User: The target is a thiamine-binding protein domain-containing protein from Alloscardovia.

Target sequence: MNNCSIAIQVLPMKVSDYIPDIDRVIYYLQDRFPDAQVTPFETVIEGEYDECMDALRQCALIASEHGSDDIIVNAKIAYGQILTSEEKTSKFMK

Starting antibody Fv, each chain numbered sequentially: VH: DVQLVESGGGLVQPGGSLRLSCTVSGITLSDYHFTWVRQAPGKGLEYIGYIYSSGTAYYADSVKGRFTISKDTSKNTVYLQMNSLRAEDTAVYYCARILYYPGGFDLWGQGTLVTVSS VL: DIQMTQSPSTLSASVGDRVTITCQSSQNIDDDYRISWYQQKPGKAPKLLIYWASELQSGVPSRFSGSGSGTEFTLTISSLQPDDFATYYCAGYLGRGRFTFGQGTKLEIK

Model: All structures and binding outcomes here are computed predictions, not laboratory measurements.

User: VH S30's backbone hydrogen-bonds to target R57, while VH D31 salt-bridges R57 and bonds to target Q58 through its backbone. Would VH S30->N with D31->G make a stronger or weaker candidate?

Model: Far weaker, the predictions suggest. No reliable pose emerges, perhaps because glycine removes the salt bridge and loosens the loop.

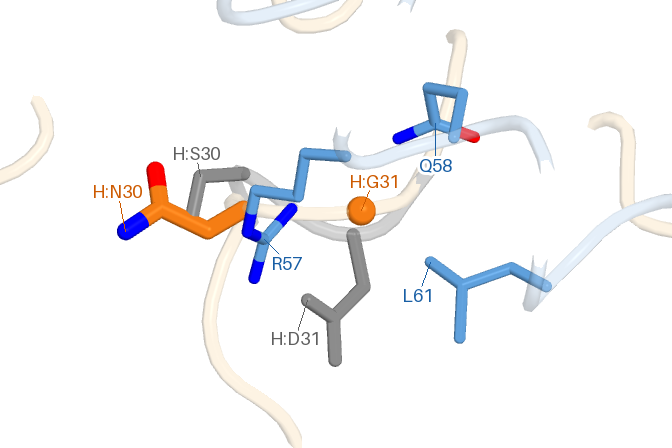
VH S30->N and D31->G are overlaid on the earlier pose, with old side chains gray, new ones orange, and target R57, Q58 and L61 blue. Dashes in these pictures mark polar contacts in a single prediction; the description keeps to bonds found in a majority of the models.

User: VH Y101 lies against target Y27 and Y28 and hydrogen-bonds to target D31. VL Y33 touches target Y27, and VL G95 grazes target D31. Is binding better after VH D31->G and Y101->D with VL Y33->K and G95->A?

Model: No, it is predicted to be much worse, with no dependable placement. Charges probably suit this aromatic patch poorly, though no change is isolated.

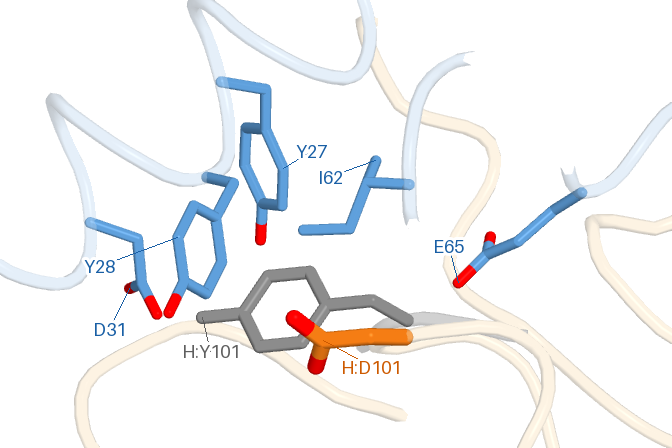
VH Y101->D is overlaid on the earlier pose near target Y27, Y28 and D31.

User: VH S53 and S54 together hydrogen-bond to target R32, E51, D54 and Q58. VL D31 brushes target Y27, and VL Y51 meets target H66. Should VH S53->R and S54->I with VL D31->N and Y51->F be avoided?

Model: Yes, predicted binding drops sharply and the pose becomes uncertain. Bulky replacements may crowd the serines' polar site.

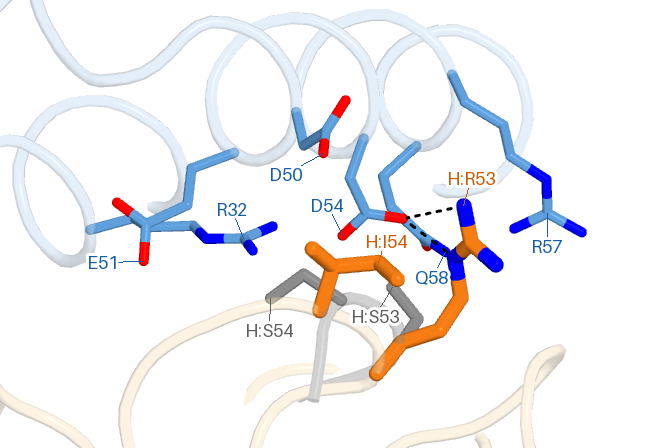
VH S53->R and S54->I appear with target R32, E51, D54 and Q58.

User: VH S54 bonds to target R32, E51 and D54, and VH Y101 spans target Y27, Y28 and D31. After VH S54->N and Y101->L, does the antibody bind more or less avidly?

Model: Less avidly, as modelled. Asparagine keeps target R32 and D54 but loses E51, while leucine retains only target Y28. Either loss could matter.

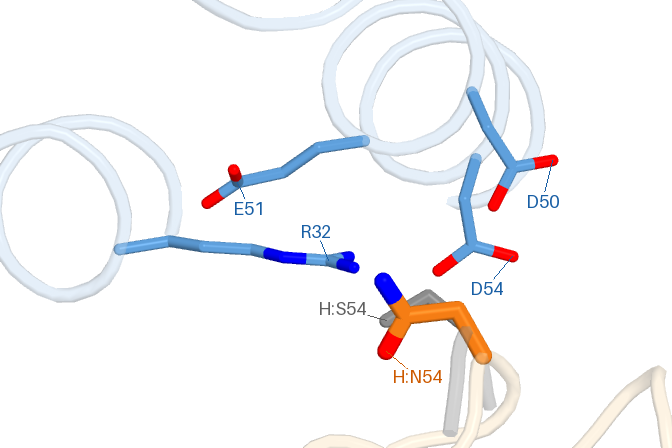
VH S54->N appears with target R32, E51 and D54.

User: VL W52 rests against target R24 and H66. Does VL W52->Y, with VH Y101->K at the aromatic patch, disrupt association?

Model: Yes, predicted association is severely disrupted, leaving no credible pose. Lysine probably replaces the ring poorly, though the smaller VL residue may contribute.

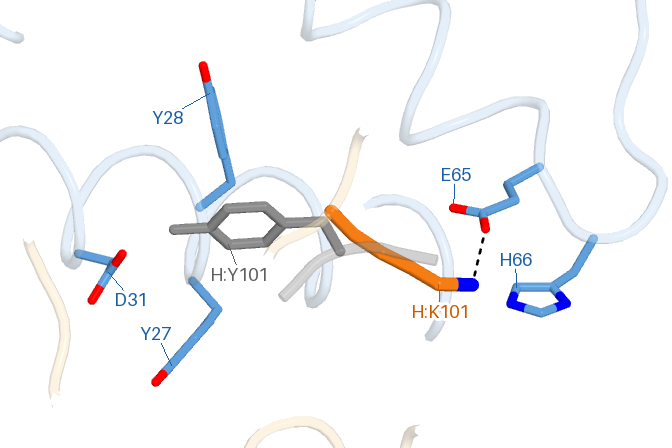
VH Y101->K appears with target Y27, Y28 and D31.

User: VH P102 sits against target Y27. Would VH P102->G, with VH S30->V, S54->P and Y101->F at the contacts already described, make a stronger or weaker candidate?

Model: Much weaker in prediction, with no settled pose. Adding one proline and removing another may reshape two binding loops.

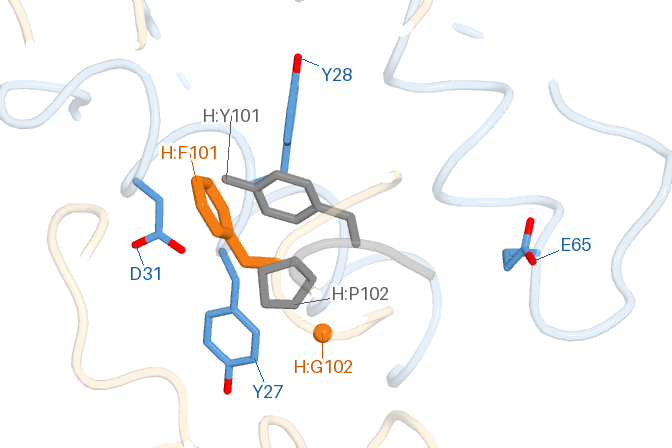
VH Y101->F and P102->G appear with target Y27, Y28 and D31.

User: VL Y33 also leans on target Y27. Is binding better after VL Y33->L?

Model: Not better; predicted binding is about unchanged. Leucine only skims target R24 and Y27, so this ring seems dispensable. The starting Fv remains the working design.

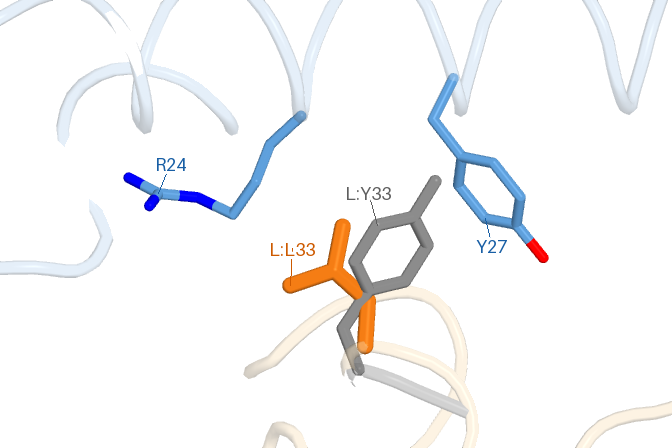
VL Y33->L appears with target R24 and Y27.

User: Should VH P102->E, replacing the proline against target Y27, be avoided?

Model: Yes, computed binding drops. Glutamate finds no lasting contact, and VH Y101 loses its bond to target D31, suggesting that proline helps position its neighbor.

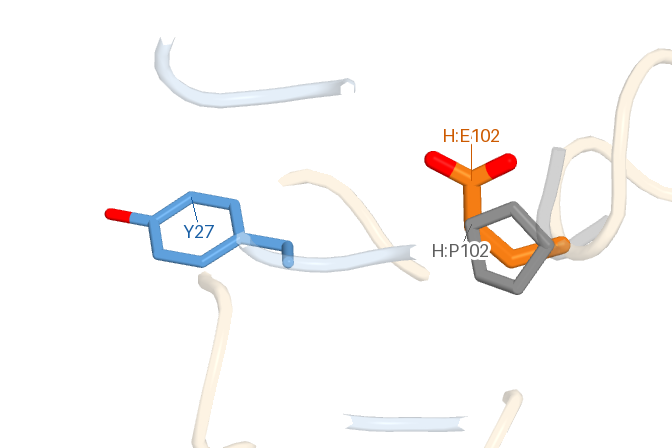
VH P102->E appears with target Y27.

User: VH Y52 hydrogen-bonds to target D31 and touches R32, while VH S53 bonds to target D54 and Q58. After VH Y52->W and S53->T, is binding more or less avid?

Model: More avid, the predictions suggest, and this becomes the working design. Tryptophan covers target Y28, D31 and R32; threonine keeps the target D54 bond and rests against Q58. Broader packing may outweigh the lost hydrogen bonds, though the changes' contributions cannot be separated.

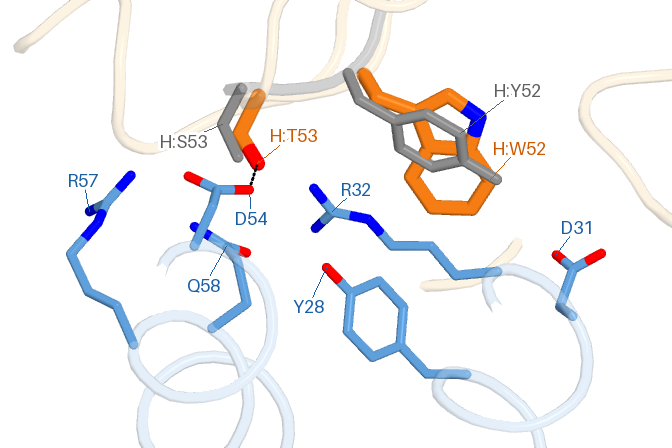
VH Y52->W and S53->T appear with target Y28, D31, R32, D54 and Q58.

User: VL Y33 now contacts target R24 and Y27. Does VL Y33->F disrupt association?

Model: No, predicted association improves, and the change is kept. Phenylalanine holds both contacts, and VL R34 and Y93 settle against target Y27, while VH S54 and T56 lose their bonds to target E51. Removing the hydroxyl may let the VL loops fit more closely.

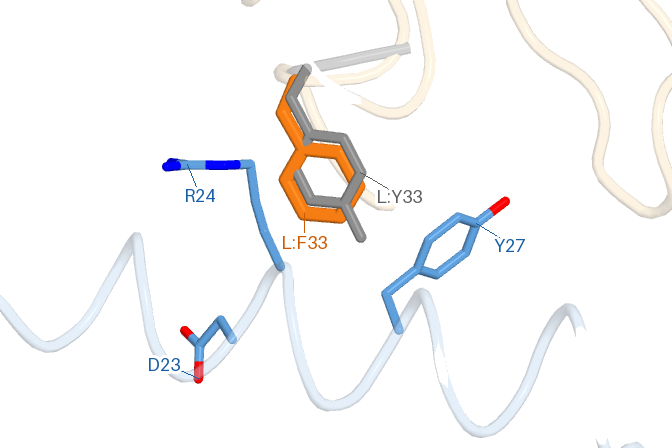
VL Y33->F appears with target D23, R24 and Y27.

User: VH D31 salt-bridges target R57, VH H33 grazes target Y28 and Q58, VH S54 now just brushes target R32, E51 and D54, and VL R34 touches target Y27. Would VH D31->N, H33->Q and S54->D with VL R34->I be stronger or weaker?

Model: Stronger, as modelled, so all four enter the working design. VH N31 hydrogen-bonds to target R57, VH Q33 bonds to target Q58, and VL I34 keeps target Y27. VH D54 salt-bridges target R32, although close to the target's acidic E51 and D54. The new polar contacts plausibly outweigh that repulsion.

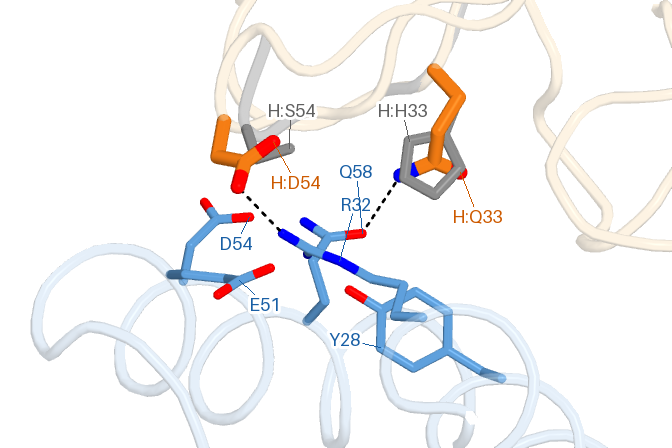
VH S54->D and H33->Q appear with target R32, E51, D54 and Q58.

User: VH W52, T53 and D54 and VL I34 make the contacts just described. Is binding better after the reversions VH W52->Y, T53->S and D54->S with VL I34->R?

Model: No, it is predicted to be worse. Tyrosine regains its bond to target D31, but the target R32 salt bridge becomes a hydrogen bond and VH Q33 loses its bond to target Q58, which may explain the decline.

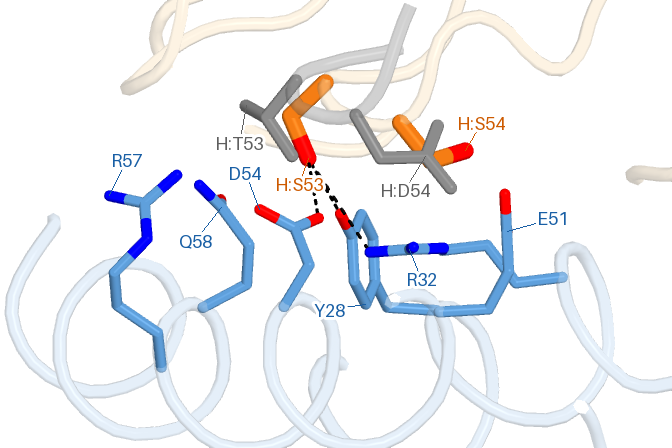
VH T53->S and D54->S appear with target R32, D54 and Q58.

User: VH Y101 nestles against target Y27, Y28 and I62 and bonds to target D31 and E65. Should VH Y101->F alone be avoided?

Model: Yes, expected binding falls. The ring still meets both target tyrosines but loses the target D31 hydrogen bond and I62 contact, so the hydroxyl appears valuable here.

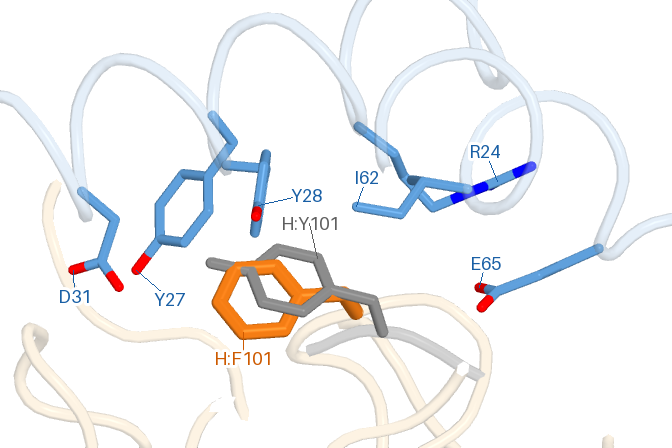
VH Y101->F appears with target Y27, Y28, D31 and I62.

User: VL D30 has no consistent target contact. After VL D30->E, is binding more or less avid?

Model: Apparently neither; predicted binding looks unchanged. Glutamate keeps the charge and likewise finds no partner, and the change is not kept.

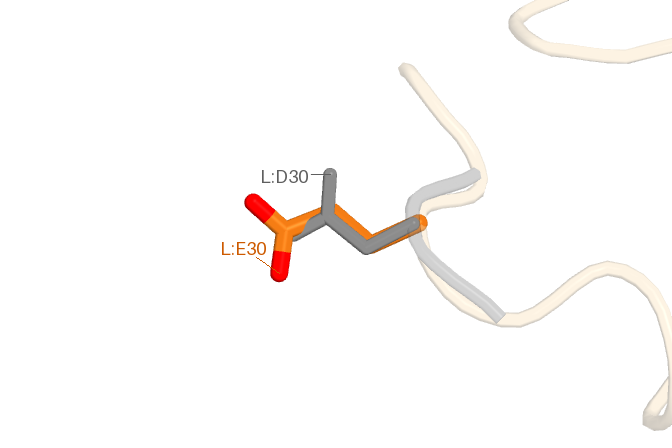
VL D30->E appears with no target residue close enough to draw.

User: VH W52 and D54 engage target R32 and nearby residues, VL F33 touches target R24 and Y27, and VL R96's backbone bonds to target D31. Do VH W52->Y and D54->Y with VL F33->N and R96->H disrupt association?

Model: Yes, modelled association weakens. Histidine adds contacts with target D31 and P34, but these apparently cannot offset the lost salt bridge and reduced packing at VH 52 and VL 33.

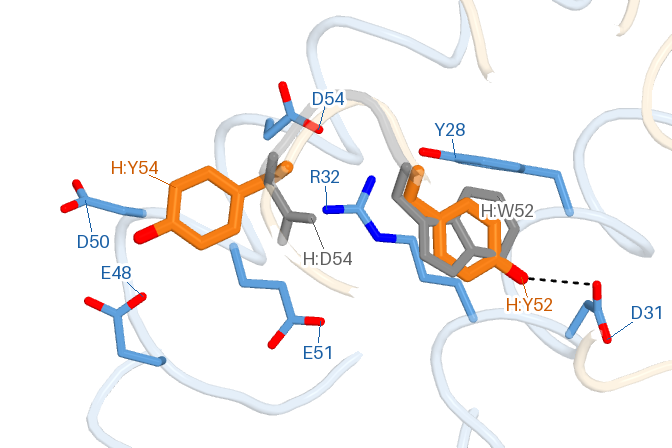
VH W52->Y and D54->Y appear with target D31, R32, E51 and D54.

User: VH N31 bonds to target R57, VH W52 covers target D31, and VH Y101 and VL Y93 both hydrogen-bond to that aspartate. Would VH N31->T, W52->L and Y101->E with VL Y93->M be stronger or weaker?

Model: Far weaker in prediction, with no trustworthy pose. Stripping out the rings and bringing an acid near target D31 probably undermines the interface's center.

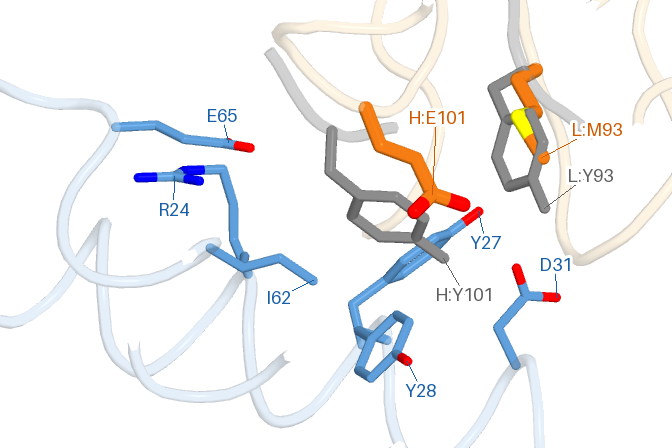
VH Y101->E and VL Y93->M are overlaid on the earlier pose near target Y27, Y28 and D31.

User: VH P102 still touches target Y27. Is binding better after VH P102->M?

Model: No, computed binding is worse. Methionine, like glutamate, holds no stable contact, suggesting that proline's shape matters more than hydrophobicity alone.

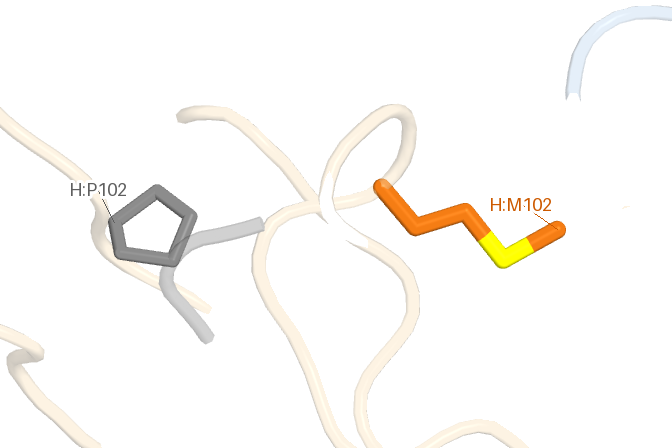
VH P102->M appears with the old binder overlaid on the new pose and no target residue close enough to draw.

User: Which design is best overall, and what does this target want?

Model: The best carries VH D31->N, H33->Q, Y52->W, S53->T and S54->D with VL Y33->F and R34->I. Its predicted binding is far better than the starting Fv's, with moderate confidence in the interface.

Final sequence: VH: DVQLVESGGGLVQPGGSLRLSCTVSGITLSNYQFTWVRQAPGKGLEYIGYIWTDGTAYYADSVKGRFTISKDTSKNTVYLQMNSLRAEDTAVYYCARILYYPGGFDLWGQGTLVTVSS VL: DIQMTQSPSTLSASVGDRVTITCQSSQNIDDDFIISWYQQKPGKAPKLLIYWASELQSGVPSRFSGSGSGTEFTLTISSLQPDDFATYYCAGYLGRGRFTFGQGTKLEIK

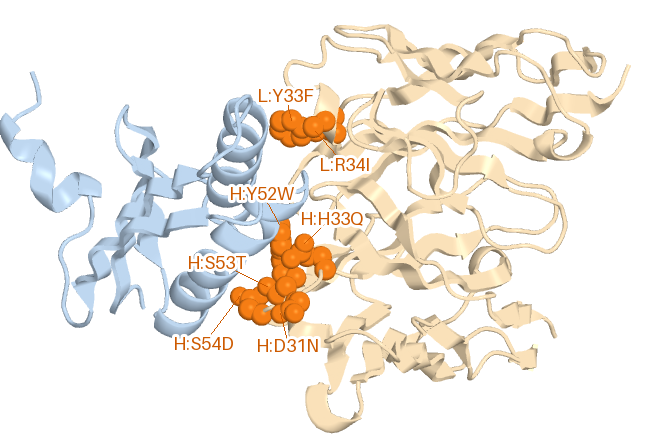
The final complex shows the target in pale blue, the binder in pale orange, and side chains differing from the start as orange spheres.

The predictions favor rings around target Y27, Y28 and D31. The clearest preferences are tyrosine at VH 101, whose hydroxyl bonds to target D31, and proline at VH 102. Phenylalanine is favored over tyrosine at VL 33. VL I34 and Y93 also line this patch, and VL W52 meets target R24, E65 and H66, though none of these is varied alone.

Toward target R32, D54, R57 and Q58, the predictions favor VH W52 beside a small T53, an acid at VH 54, and hydrogen-bonding amides at VH 31 and 33, all supported only in combination. They disfavor replacing VH Y101 or P102, and the poorest variants involve a charge at VH 101, glycine at VH 31, or isoleucine or proline at VH 54, each alongside other changes.